# Side-chain recognition between a minibinder and an AraC effector-binding domain

The target was a bacterial AraC effector-binding domain-containing protein, possibly a single domain of it.

Target sequence: MNVTYEAKPAMTFIGYHTEIRPEEGYQKCPEFWDKEYAAKYARLWQTMKPETDVEKAILENGIGMFAICAESKNGFEYWIAGLYQGGDVPQGLELYSFPVSDWAVFTAKGPMPGSLQTLNTAVWEEWFPNDGQRYGANGAATLEVYSVGNPQSPDYECGIWVPVQGVRGRVL

Starting minibinder, 67 residues: MTKEEIKELLRKTSDALLDGDPEAEELFEELVDAHEEFVESSDDEKFHRYADVAIHMIWIYMLYKYN

Backbone model:
Amino acid sequence: MNVTYEAKPAMTFIGYHTEIRPEEGYQKCPEFWDKEYAAKYARLWQTMKPETDVEKAILENGIGMFAICAESKNGFEYWIAGLYQGGDVPQGLELYSFPVSDWAVFTAKGPMPGSLQTLNTAVWEEWFPNDGQRYGANGAATLEVYSVGNPQSPDYECGIWVPVQGVRGRVL
Amino acid sequence: MTKEEIKELLRKTSDALLDGDPEAEELFEELVDAHEEFVESSDDEKFHRYADVAIHMIWIYMLYKYN
């Protein structure tokens, strides 16, 4: 499992979300993308002509290029999100902010959704209880990061970013 | 590569996918390649994000229509 540690500036995301129980994530997250993103905004990807304030925000802020997994009392909030560009926040969309931080950056290579699911399992079952504890990993909210490309390609890349307390000059 | 060429490829890819045309995946790959080329040659960050979203929505559609 490949990990790098990177400093990143404060980041604010804009998007929309649903509550997901932990044991349901691998089933419900894909359903959320299918039903509440691709299917819901079918006219938008067919035309690139936004008609509502939400559609304009989706395009202007790249909503869909990130997901956020944020702890909640009954599981996690799963967001479809983009890096906020500073404009209006229409009804139905919300902001989520991360402070300046160091991050553990993981990359998966291979066809979706299996490549990301395999990476996610390794991050939380292998990395987090070991190196994650060493670097003060904060699992309260994490990012899934997507690239433009063919999701069925063996070369498709995506990522998971996890906030950490930093690498204080230690050799990794 | 121009914005209008990217929009035309997107329209062709969308139509092919909705019609079940066997060329749909080739058109999608052409769209991705054209977008990469456009990003390298243009500083229109807003259009880059627009195209990123459209392409991402298309691959979500492809992913779950070909279970």

The site combined a largely hydrophobic helical surface of the target (Trp33, Tyr37, Ala38, Trp45, Leu59), strand residues Met65 and Tyr146, and loops bearing Met48 and Val148 to Gln152. Target Asp34 and Glu60 added negative charge. The binder laid helix 3 across this surface, with helix 1 near target Trp45 and helix 2 beside target Asn150.

Every binding outcome here came from a prediction, as did every structure; nothing was measured. Each mutant was compared with the template, the best design up to that point, and all mutations were in the binder.

## 1. Positions 10, 54, 60 and 64

With p.Leu10Asn + p.Ala54Phe + p.Ile60Tyr + p.Tyr64Lys in place, predicted binding was far weaker than for the template. Binder Leu10 and Ala54 had met target Met48, with Ala54 also against target Trp45. Binder Ile60 had rested against target Trp33, Tyr37 and Ala38, and binder Tyr64 against target Pro30 and Asp34. The mutant could not be placed reliably, so crowding or lost hydrophobic contact remained conjecture, and no single mutation could be blamed.

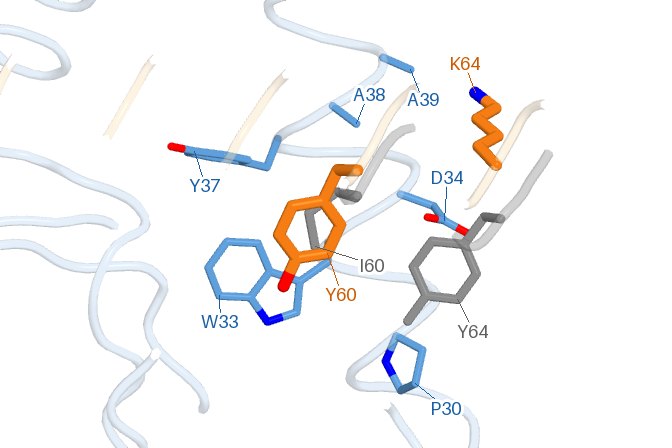
Mutations p.Ile60Tyr + p.Tyr64Lys, old side chains gray and new ones orange, with target Pro30, Trp33, Asp34 and Tyr37 in blue. The close-ups each come from a single predicted structure, whose polar contacts are dashed; the text goes by what most predictions agree on, which may be fewer bonds.

## 2. Positions 7, 10, 25 and 56

For p.Lys7Tyr + p.Leu10Ile + p.Glu25Ala + p.His56Glu, the prediction was a far looser binder than the template. Binder Leu10 and, marginally, Lys7 had touched target Met48, while binder Glu25 hydrogen-bonded to target Asn150. Binder His56 had sat among target Trp33, Tyr37, Met65 and Tyr146, bonding to the backbone of Gly64. A carboxylate plausibly suited that aromatic pocket poorly, but the mutation was not isolated and no dependable model of the complex emerged.

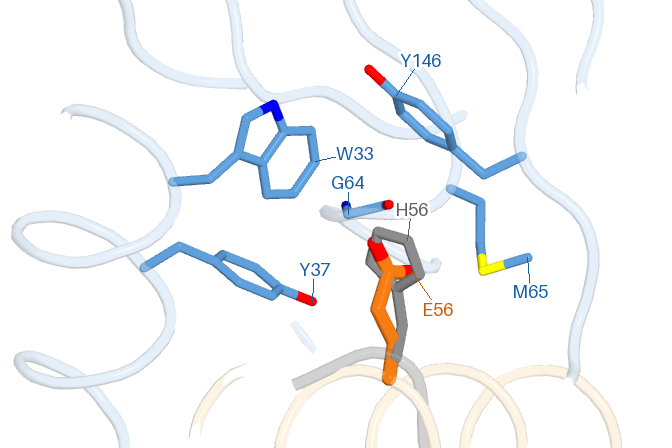
Mutation p.His56Glu with target Trp33, Tyr37, Gly64, Met65 and Tyr146.

## 3. Position 50

The p.Tyr50Arg mutant was expected to bind more strongly, and became the template. On helix 3, tyrosine had lain against target Met48, Leu59 and Glu60. Arginine kept the Leu59 contact and formed a salt bridge with Glu60, while another bridge appeared between binder Lys65 and target Asp34. Either the new charge or the removal of the ring could have helped.

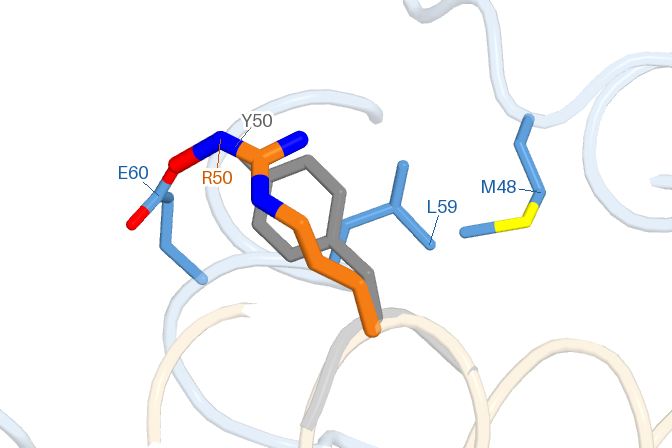
Mutation p.Tyr50Arg with target Met48, Leu59 and Glu60.

## 4. Position 56

With p.His56Arg in place, modelled binding was stronger than for the template, and the mutation was carried forward. Arginine preserved the hydrogen bond to the target Gly64 backbone and contact with Trp33, Met65 and Tyr146, though not Tyr37. A cationic hydrogen-bond donor may have suited these aromatic surroundings, a reading consistent with the earlier glutamate mutant.

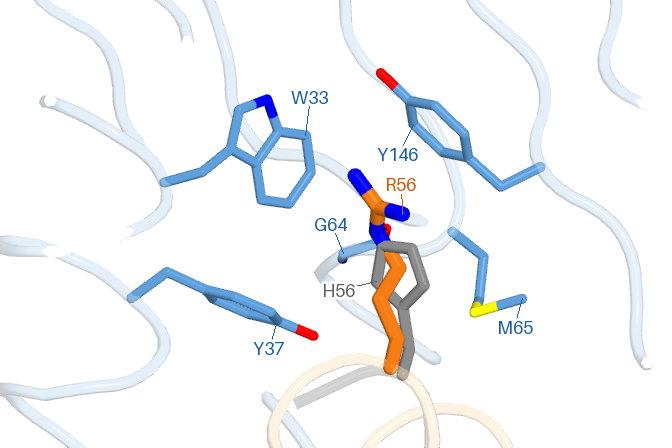
Mutation p.His56Arg with target Trp33, Tyr37, Gly64, Met65 and Tyr146.

## 5. Positions 29, 36, 41 and 64

For p.Glu29Asn + p.Glu36Ala + p.Ser41Thr + p.Tyr64Ser, the computed outcome was on par with the template, which was retained. Binder Asn29 hydrogen-bonded to target Asn150, binder Ala36 lost touch with target Gly149, and position 41 stayed clear of the interface. Binder Ser64 gave up target Pro30 but gained a hydrogen bond to Asp34. These changes may have been individually small or have cancelled.

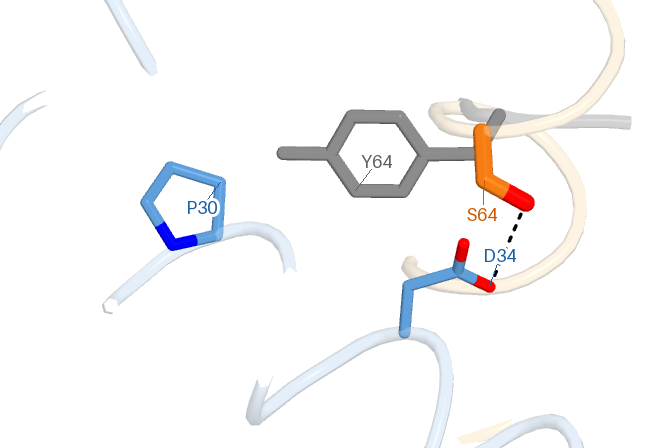
Mutation p.Tyr64Ser with target Pro30 and Asp34.

## 6. Position 50

The p.Arg50Glu mutant was expected to bind about as well as the template and was not adopted. Glutamate lost the salt bridge to target Glu60 but still leaned on Leu59. Tolerance of this charge reversal suggested that the bridge was dispensable, and that the earlier gain owed more to replacing tyrosine with a flexible polar side chain.

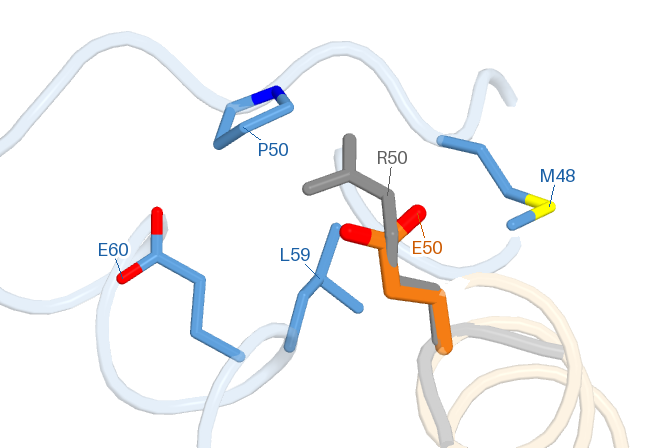
Mutation p.Arg50Glu with target Met48, Pro50, Leu59 and Glu60.

## 7. Position 65

With p.Lys65Arg in place, predicted binding was about the same, and the template stood. Near the end of helix 3, both side chains formed a salt bridge with target Asp34, so either cation apparently served.

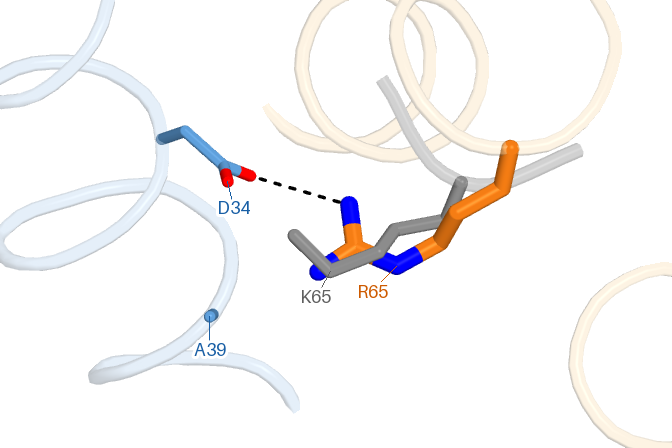
Mutation p.Lys65Arg with target Asp34 and Ala39.

## 8. Position 29

For p.Glu29Asn alone, the prediction was a binder level with the template. On helix 2, glutamate had only grazed target Asn150, whereas asparagine hydrogen-bonded to it. The new bond perhaps merely replaced one to water, and the mutation was not kept.

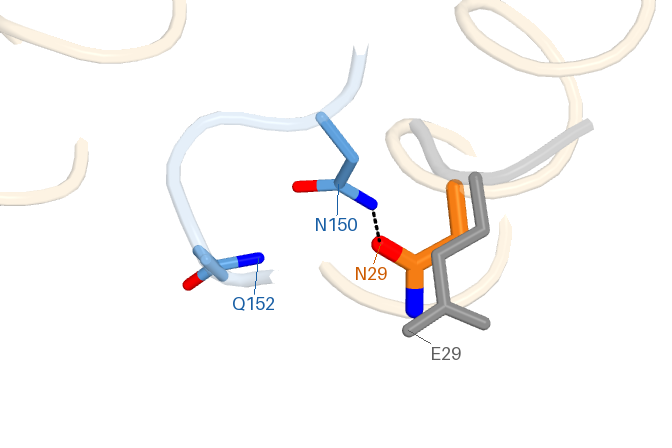
Mutation p.Glu29Asn with target Asn150 and Gln152.

## 9. Position 61

The p.Tyr61Met mutant was expected to bind far more weakly than the template. The helix 3 tyrosine had rested against target Trp45; methionine lost that contact and only brushed Ala38. Hydrophobicity alone seemed insufficient, probably because a flexible chain could not reproduce the broad, rigid surface that the ring offered the indole.

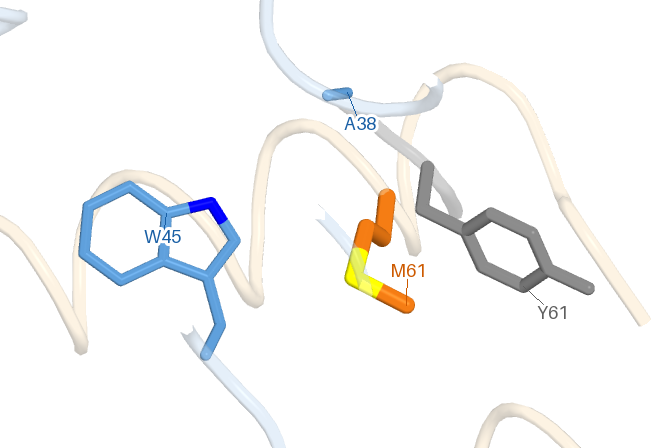
Mutation p.Tyr61Met with target Ala38 and Trp45.

## 10. Position 60

With p.Ile60Val in place, computed binding was weaker than for the template. Valine reached the same target residues from helix 3, namely Trp33, Tyr37 and Ala38, so a change of partners did not explain the loss. Being a carbon smaller, it may have filled the space less snugly. Nearby, binder Met57 lost contact with target Ala38 and Leu44.

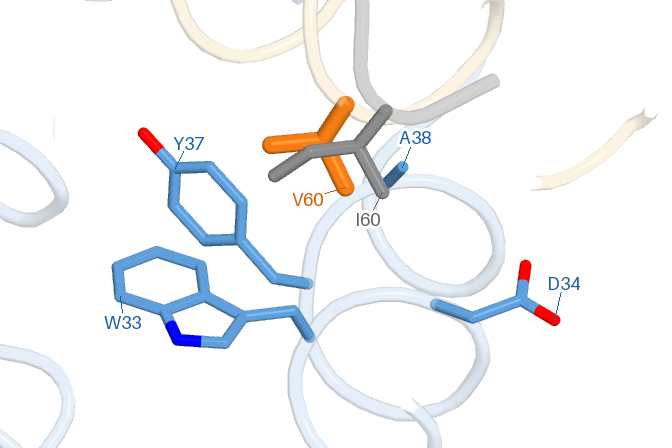
Mutation p.Ile60Val with target Trp33, Asp34, Tyr37 and Ala38.

## 11. Position 25

For p.Glu25His, modelled binding was comparable to that of the template, which remained unchanged. The helix 2 glutamate had hydrogen-bonded to target Gln152, which histidine scarcely reached. A bond gained between binder Glu29 and target Asn150 may have compensated.

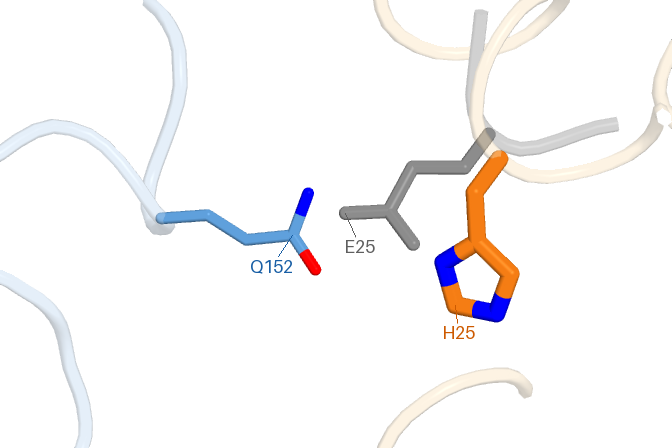
Mutation p.Glu25His with target Gln152.

## 12. Position 32

The p.Val32His mutant was expected to show far weaker binding than the template. Valine on helix 2 had fitted against target Gly149 and Asn150, but histidine made only glancing contact with Val148 and Gly149. The larger, more polar ring may have disturbed how the helices were seated, since binder Asp52 and Met57 also lost some contacts, although others formed.

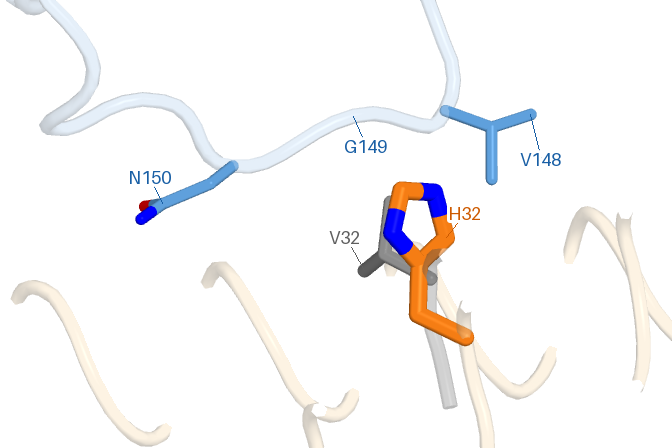
Mutation p.Val32His with target Val148, Gly149 and Asn150.

## 13. Positions 14, 52, 54 and 65

With p.Ser14Ala + p.Asp52Ala + p.Ala54Leu + p.Lys65Arg in place, predicted binding was stronger, and all four mutations entered the template. Binder Ala54 had touched only target Trp45, whereas leucine also reached Leu44, Met48 and Leu59. Binder Ala14 kept target Trp45 but released Gln46, binder Ala52 stayed against target Met65, and binder Arg65 maintained the bridge to target Asp34. Binder Leu17 and Leu18 also came against target Trp45.

Fuller hydrophobic packing at position 54 and removal of a charge beside target Met65 were both plausible causes, but neither was tested alone. Only p.Lys65Arg had been, with little effect.

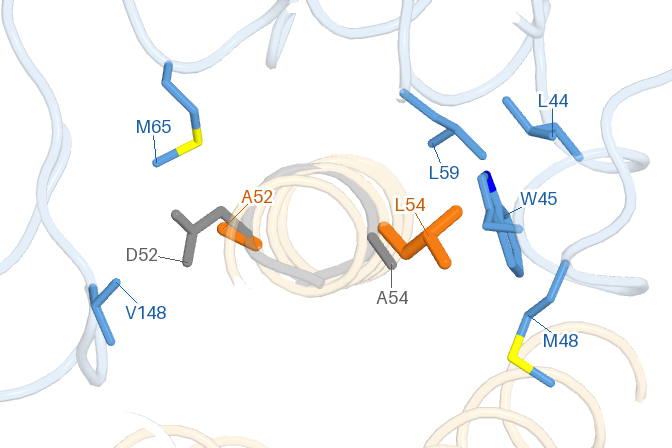
Mutations p.Ala54Leu + p.Asp52Ala with target Leu44, Trp45, Met48, Leu59 and Met65.

## 14. Position 29

For p.Glu29Asn in this new background, the prediction was again parity, and the template was kept. Glutamate and asparagine both hydrogen-bonded to target Asn150 and Gln152, suggesting that the loop accepted a polar partner with or without charge.

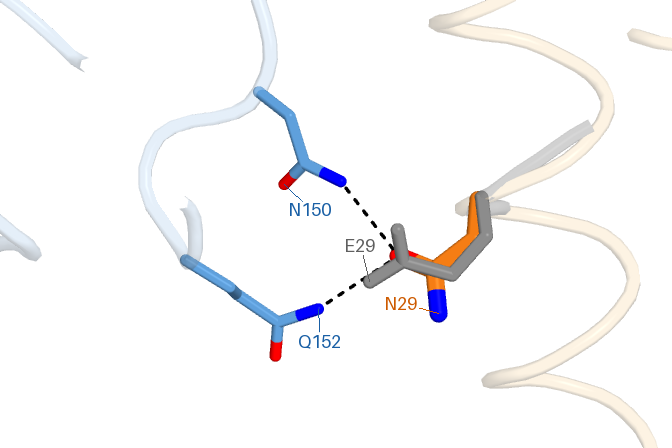
Mutation p.Glu29Asn with target Asn150 and Gln152.

## 15. Position 17

The p.Leu17Val mutant was expected to match the template in binding and was not retained. Both side chains met target Trp45 from helix 1. Unlike position 60, this position appeared to tolerate a smaller aliphatic residue.

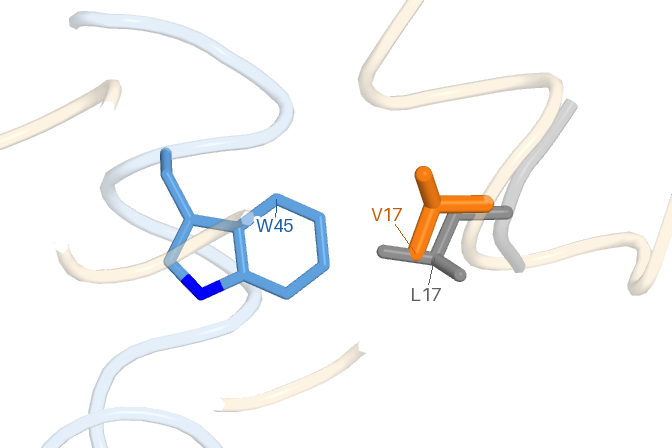
Mutation p.Leu17Val with target Trp45.

## 16. Position 11

With p.Arg11Lys in place, modelled binding was about the same, leaving the template as it was. Arginine on helix 1 had lain along target Met48, which lysine only skimmed. That contact apparently contributed little.

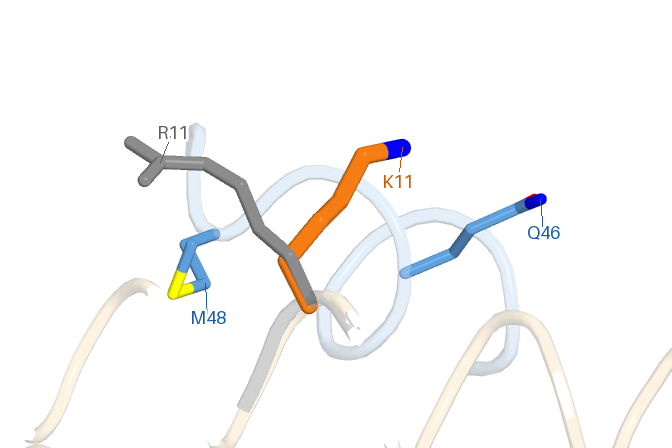
Mutation p.Arg11Lys with target Gln46 and Met48.

## The resulting design and the target's preferences

The best design was mutant 13, carrying p.Ser14Ala + p.Tyr50Arg + p.Asp52Ala + p.Ala54Leu + p.His56Arg + p.Lys65Arg. It was predicted to bind far better than the starting design, through a confidently modelled interface.

Final sequence: MTKEEIKELLRKTADALLDGDPEAEELFEELVDAHEEFVESSDDEKFHRRAAVLIRMIWIYMLYRYN

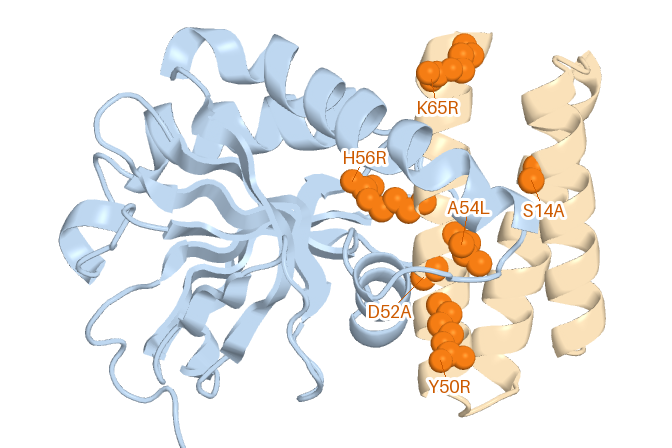
The whole final complex, target pale blue and binder pale orange, with side chains that differ from the start as orange spheres.

The predictions favored an interface carried by binder helix 3. Single mutations supported arginine at 56, among target Trp33, Tyr146 and the Gly64 backbone; isoleucine over valine at 60; and an aromatic ring at 61, against target Trp45. On helix 2, they favored compact, nonpolar valine at 32, beside target Gly149. Leucine at 54 and alanines at 14 and 52 were supported only as a group.

The polar contacts were more forgiving. Binder position 50 accepted arginine or glutamate in place of the less favored tyrosine, 65 took either lysine or arginine, and 11, 25 and 29 tolerated the replacements tried. The predictions argued against removing the ring at 61, shrinking 60 or placing a bulky polar group at 32, and, less certainly, against an acid at 56.